The target is an HMA domain-containing protein from the Asgard group.

Target sequence: MTKKIQLEISGMSCNGCAASIGRALNQLEGIKEAEASYPKGSVTITFNEKTVSKEKIIETIEGLGYGVKRRNNLLRR

Starting nanobody, numbered sequentially along the chain: QVQLQESGGGLVQAGGSLRLSCAASGNIGTDNTRGWYRQAPGKEREFVAGIDPYDTTNYADSVKGRFTISRDNAKNTVYLQMNSLKPEDTAVYYCAVFLRVGGRPYDFKRYWGQGTQVTVSS

Predicted structure:
């Protein structure tokens, strides 16, 4: 099943940061497309949820030293 | 197996400061990202600050300019200096380390500390 999500990123301070996040995510198996946008402070990911989890995507971003915002919503996992 | 122990939490009045420490057990080397996260009652755990192996730092917007992450590799310890504290900063603070696993450059395993309570009163 293909899913598309957008994650808001803390700490994305330059276009180079966006490129690094995109590069890391596009190396994960199951990612069809990952595009980070420094002006928006976000990354949009299209992925096969049977192959890679949202949790793995977040862990990859955080392992680079960036944060993933939970949007102030109390309900997201 | 990595174990992380936070310390330095406590009760402080608004406008005050605290310094959190997180010591790692075992030989984790220096090629790891360290981070601080927090969880307030009824909320998801959220990112506060991160520091990569090259000492590049990143912060959540809500703490930028007030909090500083740093690390001392000789002590296997990461710090969070928290200044100008607000009641909204009240949470359990957790440290994390991201260790590379397998042979891939972006394949990480995250380990959590036990957490330390920070309470900021008005």
């Amino acid at each position: 099943m293909t899913k598309k999500i957008q994650l808001e990123i803390s700490g994305m301070s330059c276009n180079g940061c966006a490129a690094s996040i995109g590069r890391a995510l596009n190396q994960l198996e199951g990612i069809k497309e990952a595009e980070a946008s420094y002006p928006k402070g976000s990354v949009t990911i299209t992925f096969n949820e049977k192959t890679v989890s949202k949790e793995k995507i977040i862990e990859t971003i955080e392992g680079l030293g960036y944060g993933v915002k939970r949007r102030n919503n109390l309900l997201r996992r | 197996q990595v174990q992380l122990q936070e310390s330095g939490g406590g009760l402080v009045q608004a406008g005050g400061s605290l310094r959190l420490s997180c010591a790692a057990s075992g030989n984790i080397g220096t090629d790891n990202t360290r981070g601080w996260y927090r969880q307030a009652p009824g909320k998801e755990r959220e990112f506060v600050a991160g520091i990569d192996p090259y000492d590049t730092t990143n912060y959540a917007d809500s703490v930028k300019g007030r909090f500083t992450i740093s690390r001392d590799n000789a002590k296997n310890t990461v710090y969070l200096q928290m200044n100008s504290l607000k009641p909204e900063d009240t949470a359990v603070y957790y440290c994390a380390v991201f260790l590379r696993v397998g042979g891939r450059p972006y394949d990480f395993k995250r380990y959590w500390g036990q957490g330390t309570q920070v309470t900021v009163s008005s």

All structures and binding outcomes described here are computed predictions rather than measurements.

Trial 1 combines N58->I in CDR2 with F108->Y in CDR3, and the pair is predicted to strongly disfavor complex formation. In the parent sequence, binder N58 lies against target G11, G65 and Y66 and hydrogen bonds to the G65 backbone, while binder F108 covers target helix residues T60, G63 and L64. The variant cannot be placed reliably on the target, and neither mutation can be blamed individually. Both are discarded.

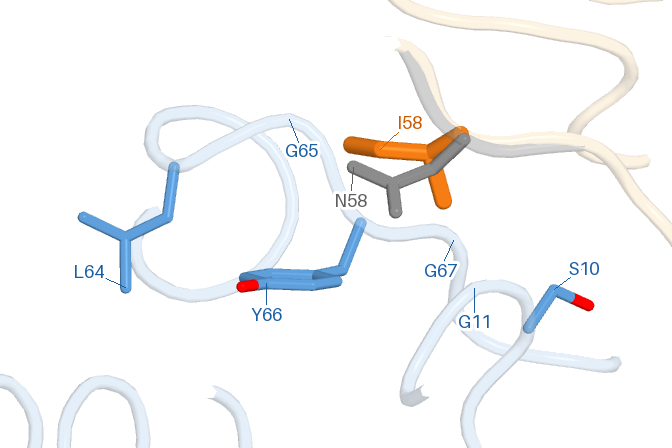
N58->I overlaid on the parent pose near target G11, G65 and Y66, with the old side chain gray, the new one orange and target residues blue. These views use one predicted model apiece and draw its polar contacts as dashes; the text goes by what most predictions agree on, which may be fewer bonds.

Trial 2 makes T33->S in CDR1, which, according to the structural model, decreases binding. Serine keeps the hydrogen bond to the backbone of target G63 but loses the packing against that residue, and binder N58 loses contact with target Y66. The threonine methyl group may improve the fit over the glycine, and T33 stays.

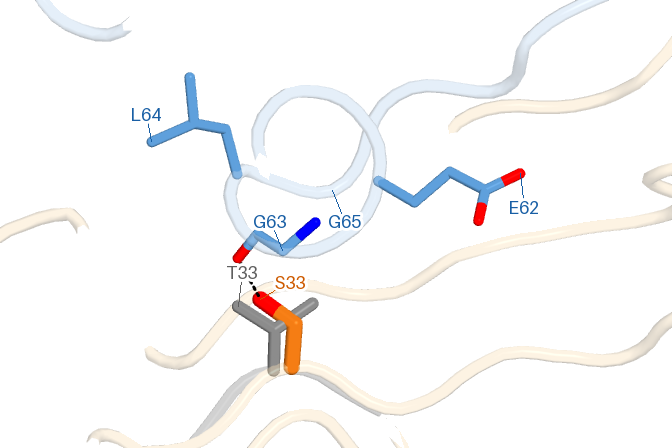
T33->S beside target E62, G63, L64 and G65.

Trial 3 introduces R110->I in CDR3, which seems to hurt predicted binding. Binder R110 forms a salt bridge with target E62 and hydrogen bonds through its backbone to target E59, whereas isoleucine only rests against E59. Losing both polar interactions on this acidic stretch of helix plausibly explains the decline, and the mutation is dropped.

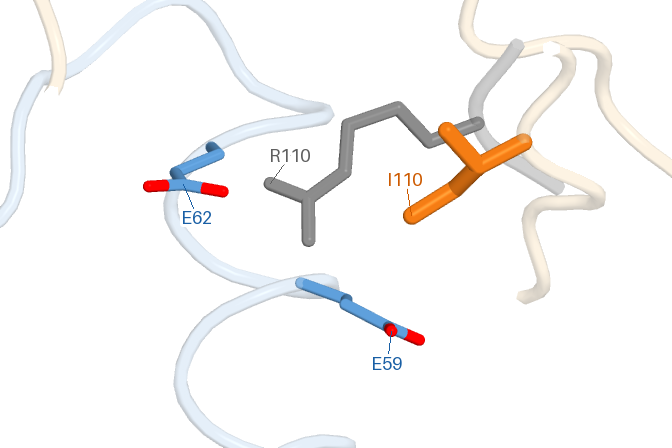
R110->I beside target E59 and E62.

Trial 4 pairs N58->M with F108->P, which is expected to disfavor complex formation by a wide margin. No dependable bound structure emerges. Methionine cannot reproduce the asparagine side chain's hydrogen bond to target G65, and proline removes the aromatic ring from the target helix while constraining the CDR3 backbone. Either could be responsible, and the parent sequence is unchanged.

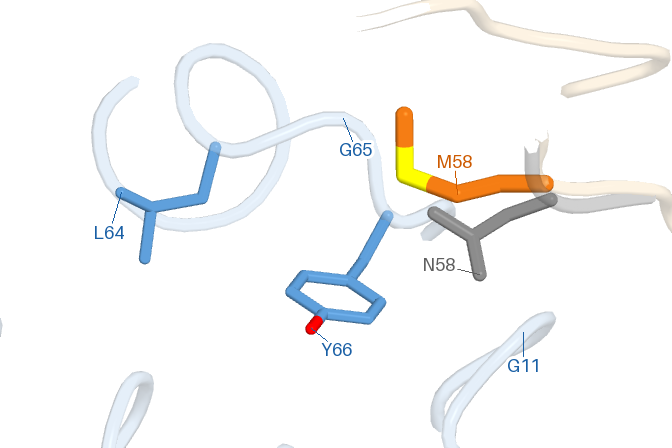
N58->M overlaid on the parent pose near target G11, L64, G65 and Y66.

Trial 5 tests F108->Y with R110->E, and in the structural model binding decreases sharply. The binding geometry becomes uncertain. Glutamate would put a negative charge near target E59 and E62, and tyrosine would add a hydroxyl to a ring that lies against the helix. Charge repulsion and a poorly accommodated hydroxyl are both possible causes, and neither mutation is kept.

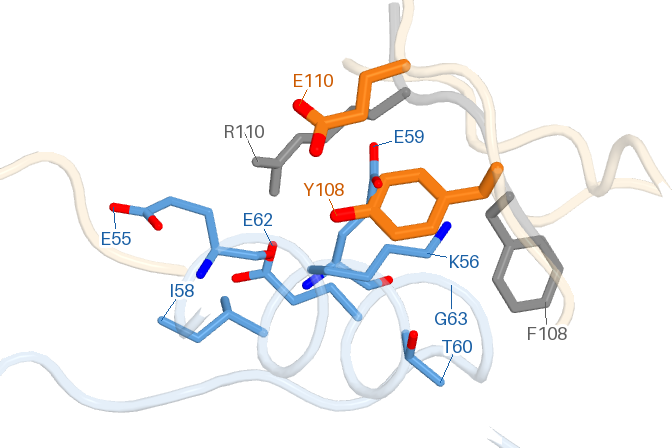
F108->Y and R110->E overlaid on the parent pose near target K56, E59, T60, E62 and G63.

Trial 6 combines N58->I with R110->K, which appears to hurt predicted binding severely. The model finds no reliable placement for this variant. Lysine preserves the positive charge but has less reach than arginine toward target E62, and isoleucine lacks a side-chain donor for target G65. Their effects cannot be separated, and both are rejected.

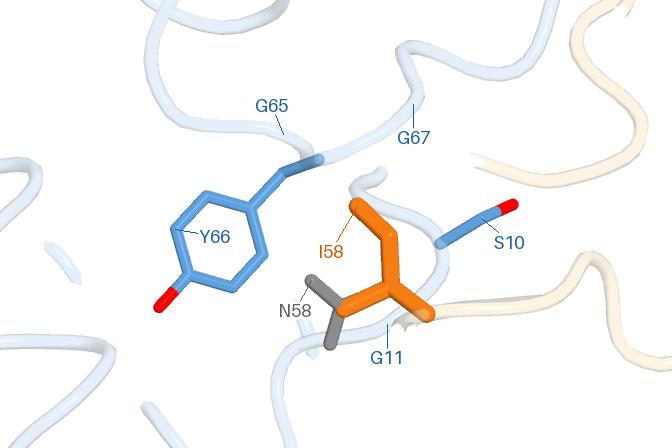
N58->I overlaid on the parent pose near target S10, G11, G65, Y66 and G67.

Trial 7 makes D107->Y in CDR3, which is predicted to favor complex formation. Binder D107 forms a salt bridge with target K56, while tyrosine packs against both K56 and target L28. Nearby, binder P105 gains contact with target Q27, and binder Y106 trades packing on target A24 and L64 for a backbone hydrogen bond to Q27. The leucine and the aliphatic stem of the lysine apparently suit a ring better than a carboxylate. Y107 enters the parent sequence.

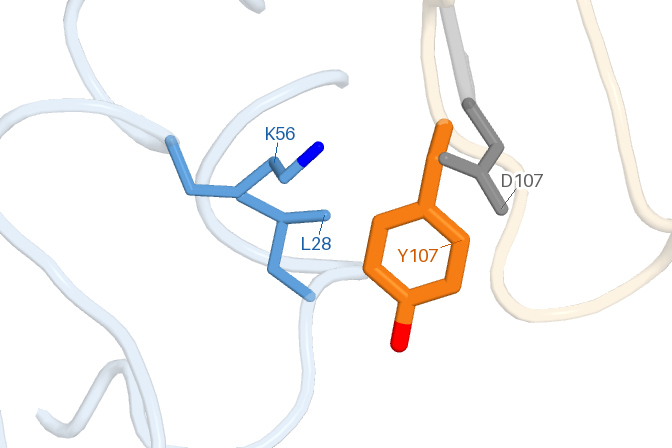
D107->Y beside target L28 and K56.

Trial 8 pairs Y59->H in CDR2 with P105->L in CDR3, and according to the structural model binding is essentially unaffected. Binder position 59 only grazes the target with either side chain, and leucine gives up the proline's contacts with target Q27 and E29. Binder Y106 regains target A24 and L64 and moves its backbone hydrogen bond from Q27 to T60, while binder Y107 loses target K56. These gains and losses may cancel, and the pair is not carried forward.

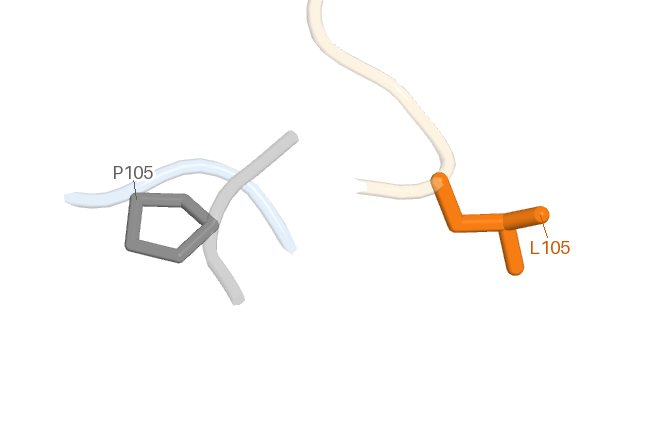
P105->L with the parent binder overlaid on the new pose and no target residue close enough to draw.

Trial 9 introduces N58->H and R110->G, which together seem to help predicted binding. Histidine replaces the hydrogen bond to target G65 with bonds to target Y66 and the G11 backbone, and packs against all three residues. Glycine gives up the salt bridge to target E62 but, unlike the earlier isoleucine, preserves the backbone hydrogen bond to target E59. Binder framework residue E44 also gains a hydrogen bond to the backbone of target N72. A compact polar ring may fit these target loops well, although neither mutation is tested alone. Both join the parent sequence.

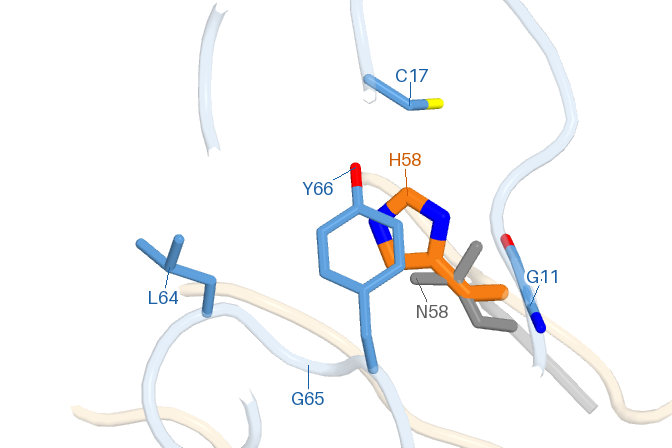
N58->H among target G11, C17, L64, G65 and Y66.

Trial 10 tests H58->Y with Y106->T in CDR3, a combination computed to disfavor complex formation heavily. The variant has no trustworthy pose. Tyrosine may be too long to reproduce the histidine's hydrogen bonds to target G11 and Y66, and threonine offers less surface than binder Y106 for packing against target Q27. The parent sequence stands.

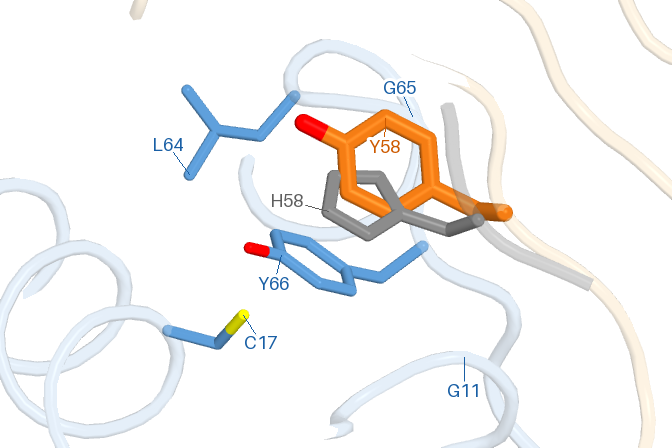
H58->Y among target G11, C17, L64, G65 and Y66.

Trial 11 combines T30->S in CDR1 with P105->K, and the structural model indicates increased binding. Binder position 30 has no persistent target contact before or after, and lysine loses the proline's contact with target Q27. The gains lie in neighboring residues. Binder Y106 shifts its backbone hydrogen bond from target Q27 to T60 and packs against L64, while binder Y107 gains a hydrogen bond to the backbone of target E29. Removing proline may let CDR3 settle differently, but P105->L accompanies a similar shift without a net gain in trial 8, so this explanation is incomplete. Both mutations are retained.

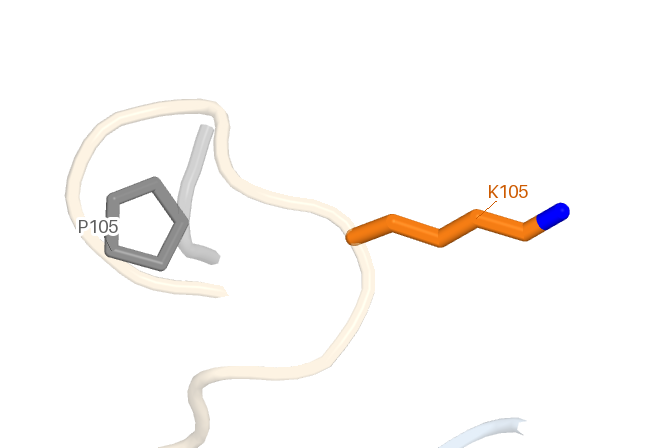
P105->K with the parent binder overlaid on the new pose and no target residue close enough to draw.

Trial 12 makes H58->E and Y59->F, which appear to do major harm to predicted binding. The model cannot settle on a bound arrangement. Glutamate replaces the ring that contacts target G11, G65 and Y66 with a flexible, charged side chain. Because binder Y59 only brushes target G11, position 58 is the likelier cause, though this is not isolated. Both mutations are discarded.

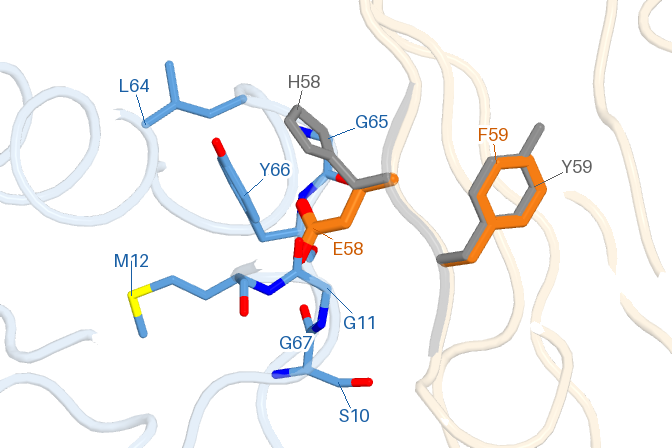
H58->E and Y59->F overlaid on the parent pose near target S10, G11, G65 and Y66.

Trial 13 introduces F98->P in CDR3, which is predicted to strongly disfavor complex formation. Binder F98 lies against target E62 and G63, and the proline variant yields no credible complex. Proline removes that aromatic surface and may also distort the base of CDR3, so F98 is kept.

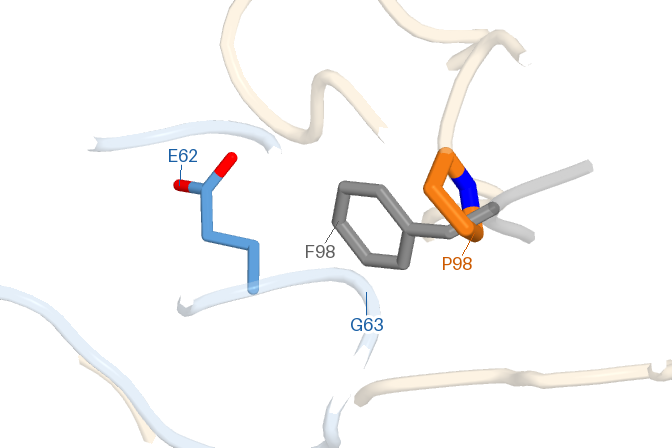
F98->P overlaid on the parent pose near target E62 and G63.

Trial 14 pairs Y54->L in CDR2 with the reversion Y107->D, and modelled binding decreases. Binder position 54 makes no lasting target contact in either form. Aspartate restores the salt bridge to target K56 but loses the packing on target L28 and the hydrogen bond to the E29 backbone. A new salt bridge from binder R104 to target E29 and a backbone hydrogen bond from binder F108 to target K56 apparently fail to compensate. The result agrees with trial 7, and the parent sequence is retained.

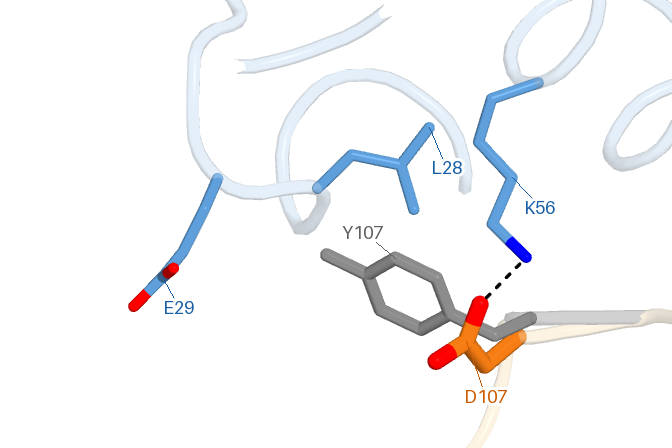
Y107->D beside target L28, E29 and K56.

Trial 15 tests T33->S with Y59->F, which seems to hurt predicted binding. Here serine keeps both the hydrogen bond and the packing with target G63, and binder position 59 still only skims target G11, so the local contacts do not explain the result. Elsewhere, binder F47 loses contact with target G65, and binder F108 with target T60. The decline is consistent with trial 2, and neither mutation is adopted.

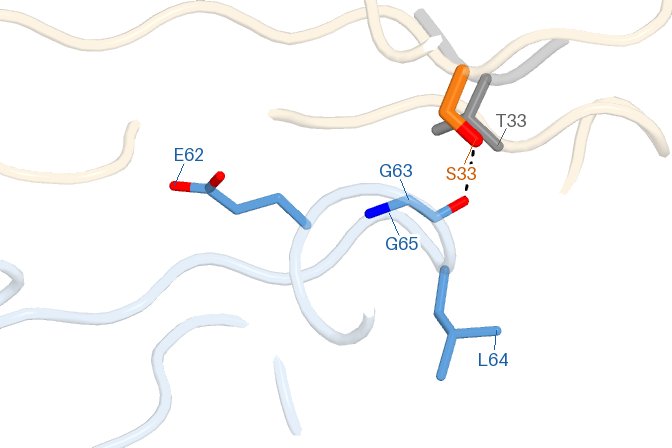
T33->S beside target E62, G63, L64 and G65.

Trial 16 makes F108->W, which is expected to disfavor complex formation. Tryptophan contacts target T60 and G63 just as phenylalanine does, but binder Y106 loses its packing against target L64. The larger ring may disturb its neighbor without adding a useful interaction, and F108 stays.

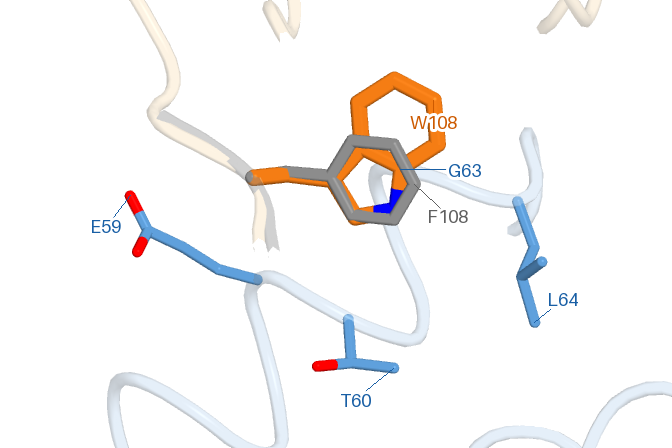
F108->W beside target E59, T60, G63 and L64.

The best design is the parent sequence established in trial 11. It carries T30->S, N58->H, P105->K, D107->Y and R110->G, its interface is modelled with confidence, and its predicted binding is far better than that of the starting nanobody.

Final sequence: QVQLQESGGGLVQAGGSLRLSCAASGNIGSDNTRGWYRQAPGKEREFVAGIDPYDTTHYADSVKGRFTISRDNAKNTVYLQMNSLKPEDTAVYYCAVFLRVGGRKYYFKGYWGQGTQVTVSS

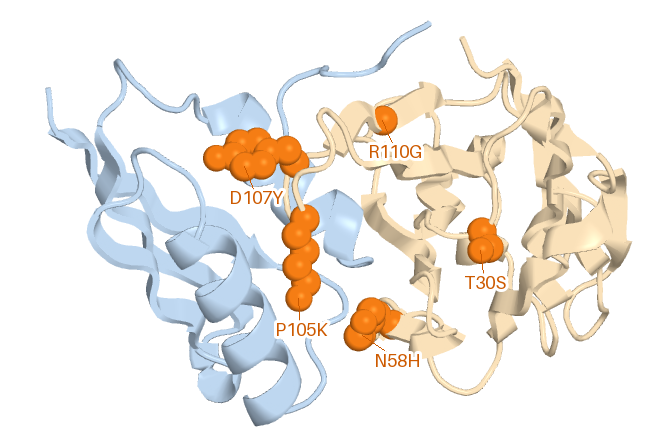
The whole final complex, with the target pale blue, the binder pale orange and side chains that differ from the start shown as orange spheres.

The predictions favor a binder that covers the target helix around G63 with closely fitting, uncharged side chains. Binder T33 hydrogen bonds to the G63 backbone, F98 lies against target E62 and G63, and F108 against target T60 and G63. On the adjoining target loops, binder framework residue F47 covers S10 and G65 through G67, while binder H58 provides a compact polar ring that contacts G11 and G65 and hydrogen bonds to Y66. In CDR3, binder Y106 packs against target A24, Q27 and L64 and bonds through its backbone to T60. Tyrosine is preferred to aspartate at binder position 107, where it reaches target L28 and the E29 backbone.

The starting salt bridges to target K56 and E62 appear dispensable when other contacts take their place. The predictions argue against serine at binder position 33, proline at 98, tryptophan at 108 and isoleucine at 110, each of which is unfavorable alone. Isoleucine, methionine, tyrosine or glutamate at binder position 58, threonine at 106, tyrosine or proline at 108, and glutamate or lysine at 110 also warrant caution, although their large predicted losses come only from paired mutations.